The starting design was an antibody Fv directed at a bacterial ornithine acetyltransferase.

Target sequence: MTPDLITPENLTNELLKSILDAAYMDTSYDSDGDVKVREDITCFLVVDAKRKNKIRLLTQFGFKPEASELSRLQAVNNINEKYAIVRATSIENDNLQFSWDIPIAGGITPKAIVLAIKRFCSIPRDAVLDYAKDITN

Starting design: VH: EVQLVQSGAEVKKPGESLKISCKGSGYTFTLSWIGWVRQMPGKGLEWMGIIRLYTDLIRYSPSFQGQVTISADKSITTAYLQWSSLKASDTAMYYCARFVGSALGGEIHWGQGTLVTVSS VL: DIVMTQTPLSSPVTLGQPASISCRSSQSLDDRDVGSYLYWLQQRPGQPPRLLIYEGSKRFSGVPDRFSGSGAGTDFTLKISRVEAEDVGVYYCMQYVLMTITFGGGTKVEIK

Predicted starting complex, target first:
Amino acid sequence: MTPDLITPENLTNELLKSILDAAYMDTSYDSDGDVKVREDITCFLVVDAKRKNKIRLLTQFGFKPEASELSRLQAVNNINEKYAIVRATSIENDNLQFSWDIPIAGGITPKAIVLAIKRFCSIPRDAVLDYAKDITN
Amino acid sequence: EVQLVQSGAEVKKPGESLKISCKGSGYTFTLSWIGWVRQMPGKGLEWMGIIRLYTDLIRYSPSFQGQVTISADKSITTAYLQWSSLKASDTAMYYCARFVGSALGGEIHWGQGTLVTVSS
Amino acid sequence: DIVMTQTPLSSPVTLGQPASISCRSSQSLDDRDVGSYLYWLQQRPGQPPRLLIYEGSKRFSGVPDRFSGSGAGTDFTLKISRVEAEDVGVYYCMQYVLMTITFGGGTKVEIK
Repeated sequence: MTPDLITPENLTNELLKSILDAAYMDTSYDSDGDVKVREDITCFLVVDAKRKNKIRLLTQFGFKPEASELSRLQAVNNINEKYAIVRATSIENDNLQFSWDIPIAGGITPKAIVLAIKRFCSIPRDAVLDYAKDITN
Repeated sequence: EVQLVQSGAEVKKPGESLKISCKGSGYTFTLSWIGWVRQMPGKGLEWMGIIRLYTDLIRYSPSFQGQVTISADKSITTAYLQWSSLKASDTAMYYCARFVGSALGGEIHWGQGTLVTVSS
Repeated sequence: DIVMTQTPLSSPVTLGQPASISCRSSQSLDDRDVGSYLYWLQQRPGQPPRLLIYEGSKRFSGVPDRFSGSGAGTDFTLKISRVEAEDVGVYYCMQYVLMTITFGGGTKVEIK
């Protein structure tokens, strides 16, 4: 049974997956036990096991190893200036990470979760094509 | 660059407590796990457990559940392995390893090891 | 728990000759997105392990192309096309599924 509101008290990875499955989304668990959903990109849903006060959405792209630090940071800055919702970050191992934290402390509807995930997933590919095409794999 | 630096070798007597450390740098917290691996003299690798640094989510190997405590201090990106009462059979090399989840690369980086010797 | 069975236990090899190491898991390690949750590690004498192969067949950065991983499902193979003196050590397969880790028993590669 899917509750009307998702809260820190009822949130589980199983509940998240069931919500997305009910929306006919293509989901599975990764080796960490996190839910992943396949849209234009593969999106990972990371829940803080202790506080459960947010759902972190993540996806990553690879920078070419020869891309300079300056070019990577310029791409990240341009993406963050142009695009709402997502936060782009250059991180270790030549990765370009996109993230968004959905707060749930006051409760959130299943529909709002689904729409947020779809919104997030629609952005990273366009952002890479716009600002990181020549420095990503 | 990812680096894992473990605390130095320890010589202990049975019944004593011990806490060894693994300090990491150069990685993000979100998808990272620190695993602890035991290698007894002349033997293979044995997984003891893992902790996700940001969330404190812990999984122990069934063989080590209740035998050791795994913990972390996120403010200094350090993971710990702890015994309340050492046994001679705890004599081994202990490695920490940093794992990135399967999603975006299965990279593993290893600490240099901490030799623990427990003898009368 | 997923059991990893590794053969042979010891592989004495003449310099320049190939070596082949087998790993069998008690259940499938396949994943739709990454291939397989299977890793190969090398441990040289007196050193910590290092990653050679991840996702069943992908070489980690800096690993020579004489190392190759293959296989799917429950059966995996590490090949060294031409063994060099620096390849002496113990090789382990490893799986990582649902926050659990299991190692194979190890294969000692040595020059005869």

All structures and binding effects described here were computed, not measured. Residues are numbered sequentially along each chain.

The Fv gathered around the target's Ser31–Asp32 loop, with heavy-chain Trp33 and Arg52 and light-chain Tyr96 all meeting Asp32. On one flank, light-chain Asp31, Arg32 and Asp33 formed salt bridges with a charged target patch of Asp26, Lys36 and Arg38. Elsewhere, heavy-chain Arg98 paired with target Glu92, and heavy-chain Ala103 rested on target Phe44.

## Design 1: CDR-H3 and CDR-L3

Following substitution of glutamine for heavy-chain Gly101, phenylalanine for heavy-chain Ser102 and lysine for light-chain Tyr96, the complex showed essentially unchanged predicted binding. Position 102 traded a hydrogen bond to target Ser31 for packing against target Gln60, Glu92, Asn93 and Asn95, a polar setting for a phenyl ring. Lys96 formed a salt bridge with target Asp32 but lost the tyrosine's packing on Ser31. Gains and losses may have cancelled, and the starting design remained the running best.

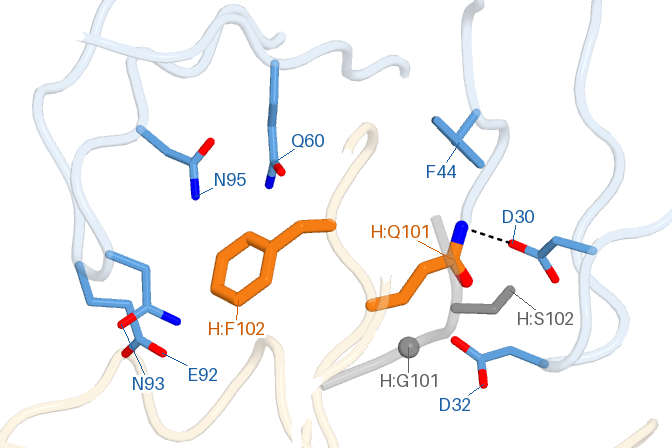
Heavy-chain Phe102 and Gln101 (orange) in place of serine and glycine (gray, overlaid on the new pose), near target Gln60, Glu92 and Asn93 (blue). The close-ups each come from a single predicted structure, whose polar contacts are dashed; the text follows the consensus of the predictions, so the two can differ.

## Design 2: CDR-H1 and CDR-H3

Serine in place of heavy-chain Trp33 was assessed with phenylalanine in place of heavy-chain Ser102; the binder was predicted to outperform the running best. Ser33 largely let go of target Asp32, against which heavy-chain Arg52 now packed. This time Phe102 settled on target Phe44, Val46 and Leu58, a hydrophobic strand surface suited to an aromatic ring. Heavy-chain Tyr54 also gained contacts with target Arg56 and Leu58. Removing the bulky tryptophan may have allowed this seating. Both substitutions were carried forward.

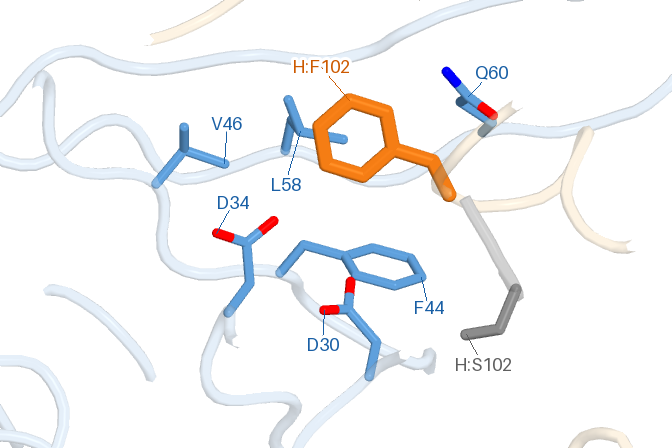
Phenylalanine in place of heavy-chain Ser102 beside target Phe44, Val46 and Leu58, with the old binder overlaid on the new pose.

## Design 3: CDR-H3 and CDR-L1

Alanine in place of heavy-chain Phe102, with proline in place of light-chain Arg32, was a probable large impairment in the model. No reliable pose emerged, so the new contacts are unknown. Alanine could hardly cover the hydrophobic patch as the ring had, and proline could not reproduce arginine's salt bridge to target Asp26. Either loss could have been responsible.

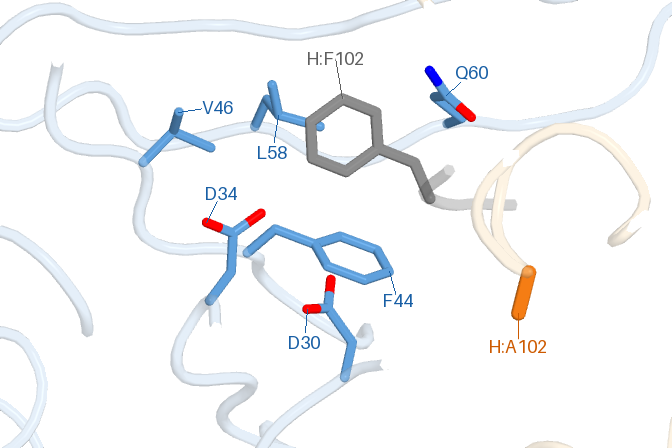
Alanine in place of heavy-chain Phe102, laid onto the earlier pose near target Phe44, Val46 and Leu58.

## Design 4: CDR-H1, CDR-H3 and CDR-L3

The binder with serine in place of heavy-chain Thr28, isoleucine in place of heavy-chain Ala103 and lysine in place of light-chain Tyr96 was a stronger predicted hit than the running best. Ser28 kept only the backbone hydrogen bond to target Glu92. Ile103 packed against target Phe44, while the backbone bond to target Gln60 passed from position 103 to heavy-chain Leu104. Lys96 hydrogen-bonded to target Ser31 and replaced a neutral hydrogen bond to Asp32 with a salt bridge. Hydrophobic cover and charge pairing may both have helped, though neither was isolated. All three substitutions were carried forward.

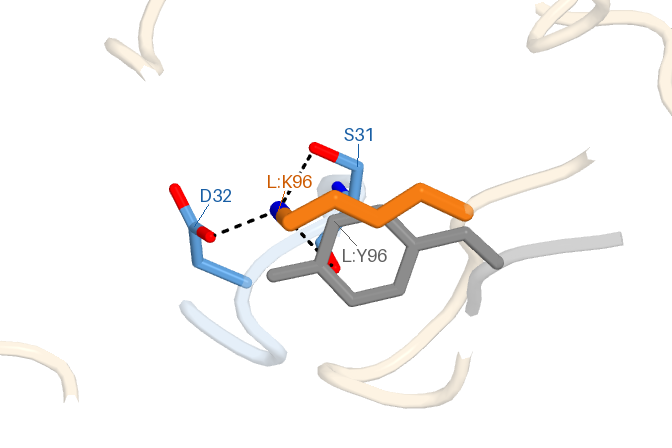
Lysine in place of light-chain Tyr96, with target Ser31 and Asp32.

## Design 5: Three serines

With serines in place of heavy-chain Thr55, heavy-chain Arg98 and light-chain Arg32, predicted affinity went down sharply. Short, neutral serine could not maintain the salt bridges from Arg98 to target Glu92 or from Arg32 to target Asp26. Ser55 kept its backbone bond to target Ala49 but lost packing on Val47. Heavy-chain Arg52 also lost its bridge to target Asp32, making diminished charge pairing a likely cause.

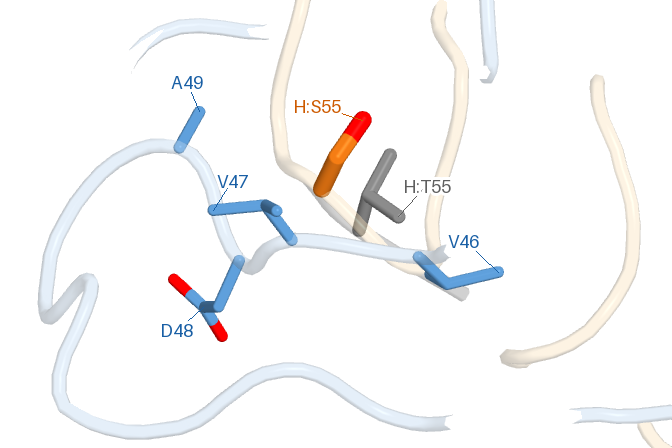
Serine in place of heavy-chain Thr55, along target Val46 to Ala49.

## Design 6: CDR-H2, CDR-H3 and CDR-L1

Following substitution of isoleucine for heavy-chain Thr55, leucine for heavy-chain Phe102 and lysine for light-chain Arg32, the complex showed greatly impaired predicted binding. Ile55 lost the backbone bond to target Ala49. Leu102 reached target Phe44 and Leu58 but no longer Val46 or Gln60. Lys32 kept the bridge to target Asp26 without packing on Arg38. Preserving hydrophobicity and charge was apparently not enough in this combination.

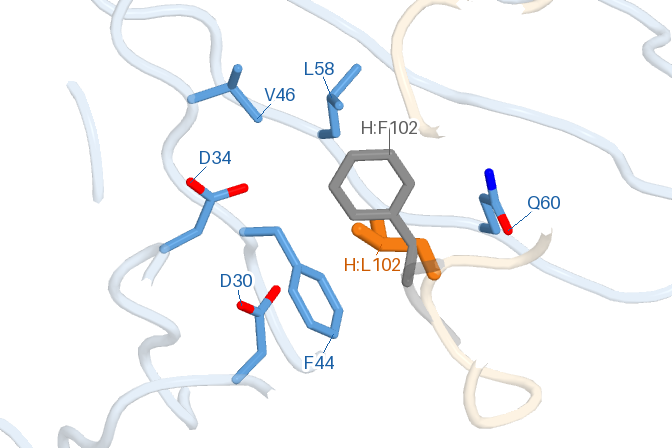
Leucine in place of heavy-chain Phe102, with target Phe44, Val46, Leu58 and Gln60.

## Design 7: CDR-H2

Valine in place of heavy-chain Thr55 was assessed with glutamate in place of heavy-chain Leu57; the binder was predicted to underperform the running best. Both positions kept their contacts along target Val47 to Ala49, leaving the decline unexplained. Possible costs were the missing threonine hydroxyl and an added negative charge near target Asp48.

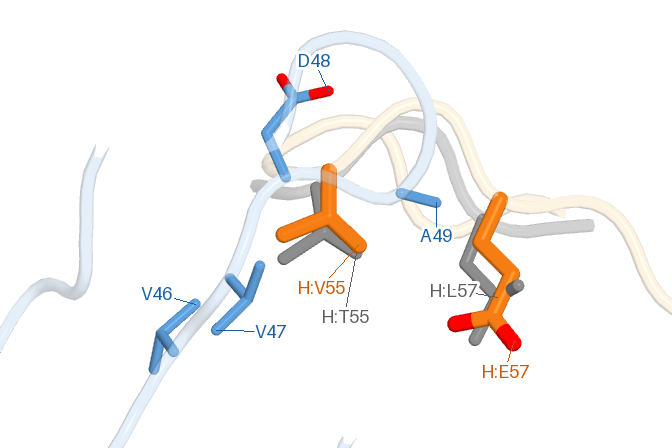
Valine and glutamate in place of heavy-chain Thr55 and Leu57, along target Val46 to Ala49.

## Design 8: CDR-L1 and CDR-L3

Glutamate in place of light-chain Gly35, with isoleucine in place of light-chain Val97, was a probable large impairment in the model. Position 35 made no stable target contact before or after, and position 97 still only grazed target Ser31. Elsewhere, heavy-chain Ile103 gained packing on target Thr42, but light-chain Tyr37 left target Asp30 and heavy-chain Leu104 lost its backbone bond to target Gln60. The harm may have been indirect, through a loop shape that depends on glycine.

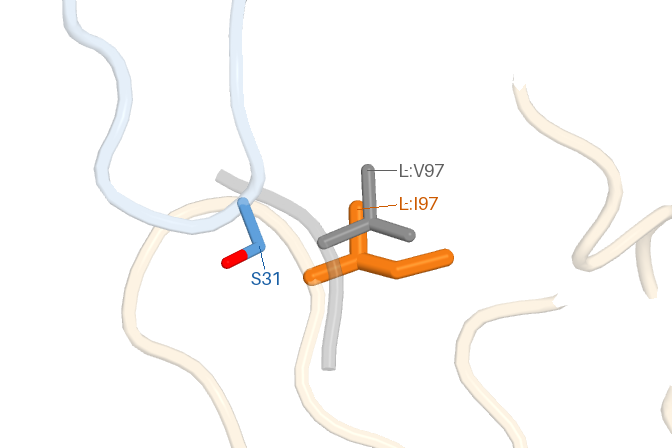
Isoleucine in place of light-chain Val97, near target Ser31.

## Design 9: CDR-H1, CDR-H3 and CDR-L1

The binder with tryptophan in place of heavy-chain Tyr27, threonine in place of heavy-chain Gly101 and arginine in place of light-chain Asp31 was a much weaker predicted hit than the running best. Position 27 stayed peripheral, and Thr101 gained packing on target Asp32. Arg31 put a positive charge beside target Lys36, where aspartate had made a salt bridge. That repulsion was the likeliest cost.

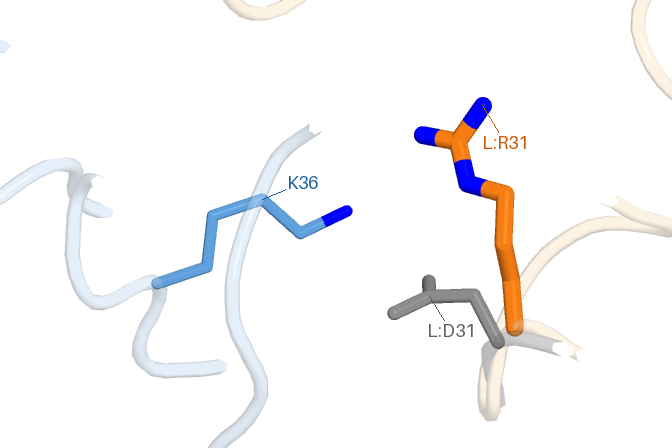
Arginine in place of light-chain Asp31 beside target Lys36, with the old binder overlaid on the new pose.

## Design 10: A glutamine and two tyrosines

With glutamine in place of heavy-chain Val100 and tyrosines in place of heavy-chain Leu104 and light-chain Asp31, predicted affinity went down steeply. Position 100 remained marginal. Tyr104 kept contact with target Asn95 but lost Gln60 and Phe61. Tyr31 merely brushed target Tyr29 and gave up the bridge to Lys36, suggesting that losing the acid could hurt even without charge reversal.

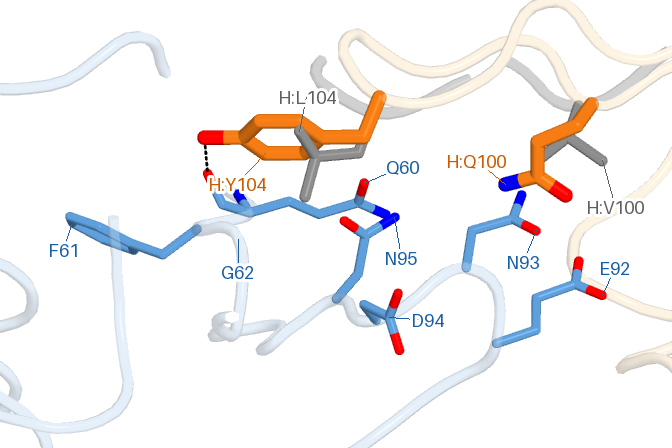
Tyrosine and glutamine in place of heavy-chain Leu104 and Val100, with target Gln60, Phe61, Glu92 and Asn95.

## Design 11: A glutamine and a glycine

Following substitution of glutamine for heavy-chain Gly101 and glycine for light-chain Met99, the complex showed about the same predicted binding. Gln101, like glycine, scarcely engaged the target. Gly99 lost packing on target Asp32 but kept the backbone bond to Ser31, which needs no side chain. Gains elsewhere, including a hydrogen bond from light-chain Arg32 to target Ser28, may have compensated. Neither substitution was kept.

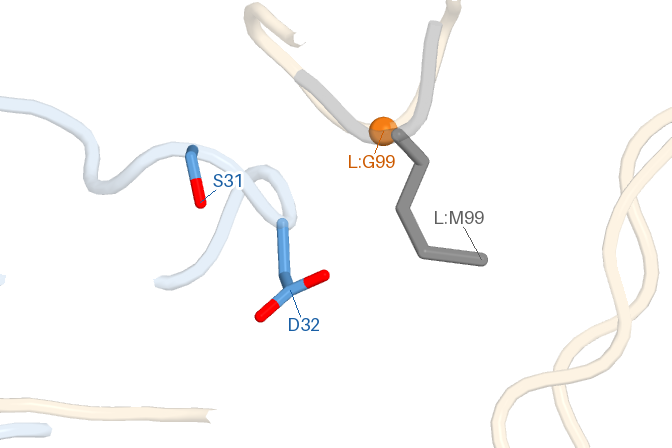
Glycine in place of light-chain Met99, with target Ser31 and Asp32.

## Design 12: CDR-H2 and CDR-L3

Valine in place of heavy-chain Thr55 was assessed with glycine in place of light-chain Met99; the binder was predicted to underperform the running best. Val55 preserved threonine's contacts, and Gly99 again shed packing on target Asp32. Light-chain Asp33 and Tyr37 lost contacts with target Thr42 and Asp30, respectively. Since Gly99 had been tolerated in design 11 and Val55 also featured in design 7, valine was the likelier liability.

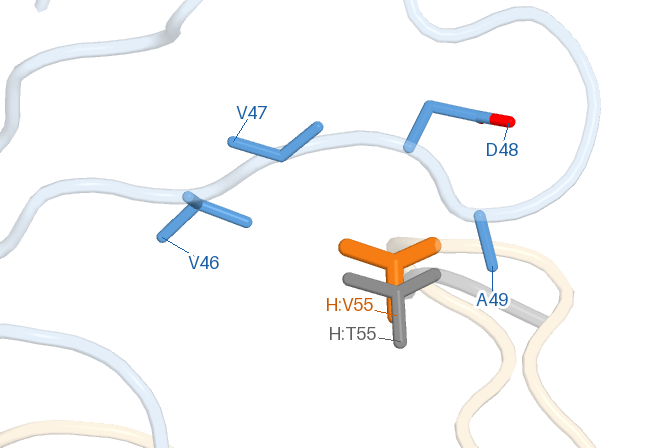
Valine in place of heavy-chain Thr55, along target Val46 to Ala49.

## Design 13: CDR-H1 and CDR-L1

Isoleucine in place of heavy-chain Ser28, with leucine and glycine in place of light-chain Asp31 and Asp33, was a probable large impairment in the model. The binder could not be placed with confidence. In the running best, Ser28 had bonded to target Glu92 through its backbone, both aspartates had paired with target Lys36, and Asp33 had also held target Arg38 and Thr42. Removing both acids plausibly released that flank.

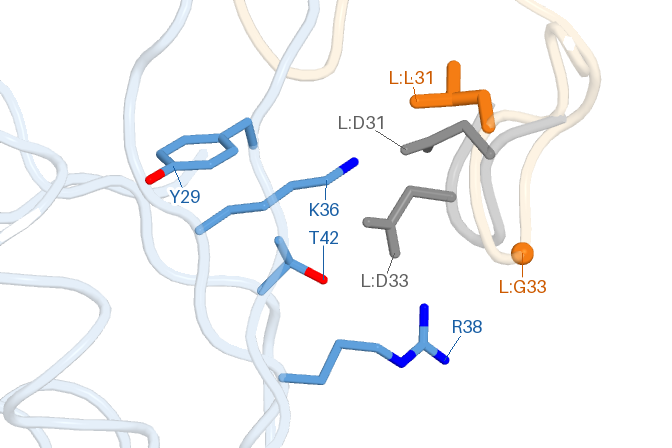
Leucine and glycine in place of light-chain Asp31 and Asp33, laid onto the earlier pose near target Lys36, Arg38 and Thr42.

## Design 14: CDR-H1 and CDR-H2

The binder with alanine, histidine and tyrosine in place of heavy-chain Ser28, Tyr54 and Leu57, respectively, was a far weaker predicted hit than the running best. Ala28 and Tyr57 kept their predecessors' contacts. The smaller His54 lost tyrosine's packing on target Val46, Arg56 and Leu58 and its hydrogen bond to Arg56, while heavy-chain Phe102 slipped off target Val46 and Gln60. Tyr54 and Phe102 may therefore cover the hydrophobic patch as a pair.

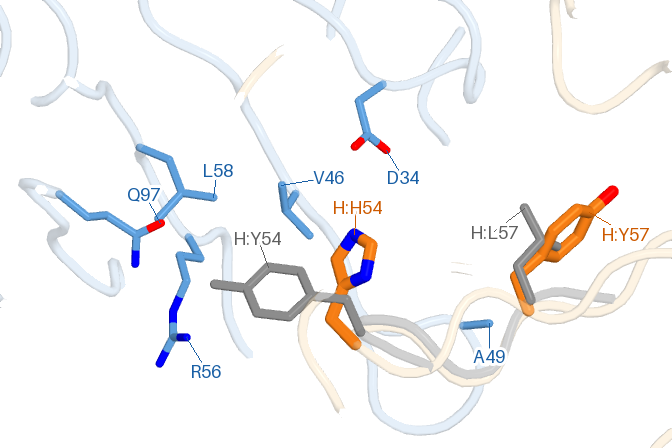
Histidine and tyrosine in place of heavy-chain Tyr54 and Leu57, with target Val46, Ala49, Arg56 and Leu58.

## Design 15: CDR-H2 and CDR-L1

With valine in place of heavy-chain Thr55 and glutamate in place of light-chain Gly35, predicted affinity went down sharply. Val55 now touched only target Asp48, losing Val47 and the backbone bond to Ala49. Glu35 again found no stable partner, and the light-chain Tyr37 packing and heavy-chain Leu104 bond lost in design 8 disappeared again. The repetition supported an indirect cost of replacing this glycine.

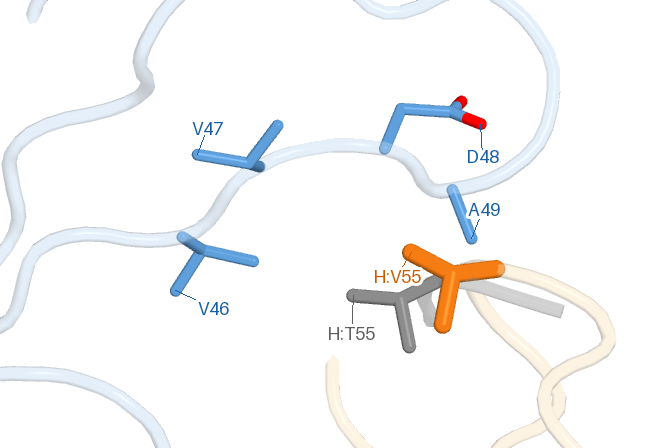
Valine in place of heavy-chain Thr55, beside target Val47, Asp48 and Ala49.

## Design 16: Two phenylalanines and a leucine

Following substitution of phenylalanines for heavy-chain Ser28 and Asp56 and leucine for light-chain Arg32, the complex showed greatly impaired predicted binding. Phe28 gained packing along target Thr89 to Glu92 but lost the backbone bond. Phe56 removed a like-charge approach to target Asp48 along with packing on Lys50. Leu32 forfeited the bridge to target Asp26. The added hydrophobic contact apparently could not repay the polar losses.

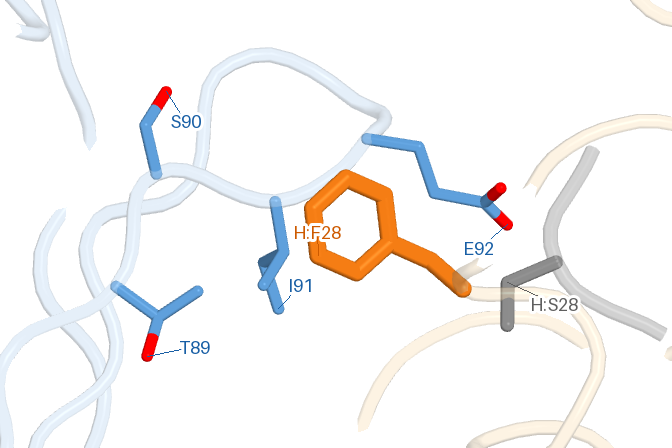
Phenylalanine in place of heavy-chain Ser28, along target Thr89 to Glu92.

## Design 17: A glycine and a lysine

Glycine in place of heavy-chain Leu104 was assessed with lysine in place of light-chain Leu98; the binder was predicted to perform like the running best. Gly104 gave up leucine's contacts with target Gln60, Phe61 and Asn95. Lys98 kept the packing on target Tyr29 and backbone bond to Ser31, and also reached Gly33. Either Leu104 contributed little or gains elsewhere offset its loss. Neither substitution was kept.

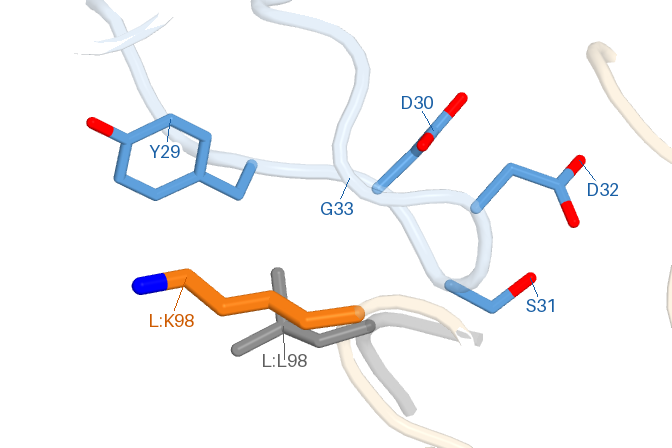
Lysine in place of light-chain Leu98, along target Tyr29 to Gly33.

## The overall best and what the target favors

Design 4 was the overall best: VH: EVQLVQSGAEVKKPGESLKISCKGSGYSFTLSSIGWVRQMPGKGLEWMGIIRLYTDLIRYSPSFQGQVTISADKSITTAYLQWSSLKASDTAMYYCARFVGFILGGEIHWGQGTLVTVSS VL: DIVMTQTPLSSPVTLGQPASISCRSSQSLDDRDVGSYLYWLQQRPGQPPRLLIYEGSKRFSGVPDRFSGSGAGTDFTLKISRVEAEDVGVYYCMQKVLMTITFGGGTKVEIK

It differed from the start by heavy-chain Ser28, Ser33, Phe102 and Ile103 and light-chain Lys96. Its predicted binding was far better than the starting design's, with moderate confidence in the modelled interface.

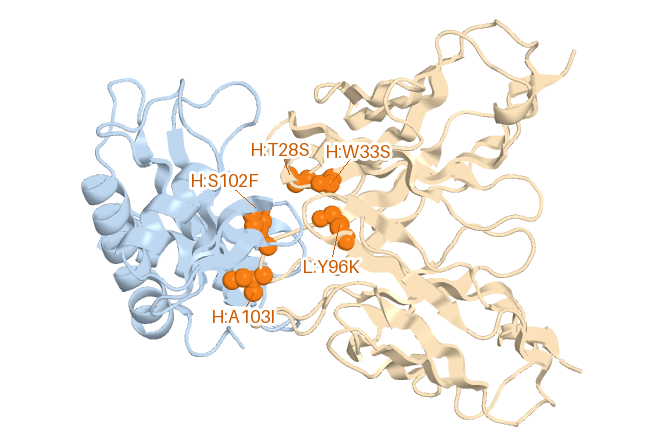
The whole final complex, with the target pale blue, the binder pale orange and side chains that differ from the start as orange spheres.

Because substitutions always came in groups, preferences at single positions remain inferences. The predictions favored covering target Phe44, Val46 and Leu58 with aromatic heavy-chain Phe102 and Tyr54 and aliphatic Ile103, together with a small residue at heavy-chain position 33. Around that patch they favored complementary charges: light-chain Asp31 and Asp33 facing target Lys36 and Arg38, light-chain Arg32 facing target Asp26, light-chain Lys96 and heavy-chain Arg52 facing target Asp32, and heavy-chain Arg98 facing target Glu92.

The predictions disfavored shrinking either aromatic residue, removing or reversing the CDR-L1 charges, placing glutamate at light-chain Gly35, and every design that replaced heavy-chain Thr55. Heavy-chain positions 101 and 104 and light-chain positions 98 and 99 tolerated some substitutions, though without predicted gain.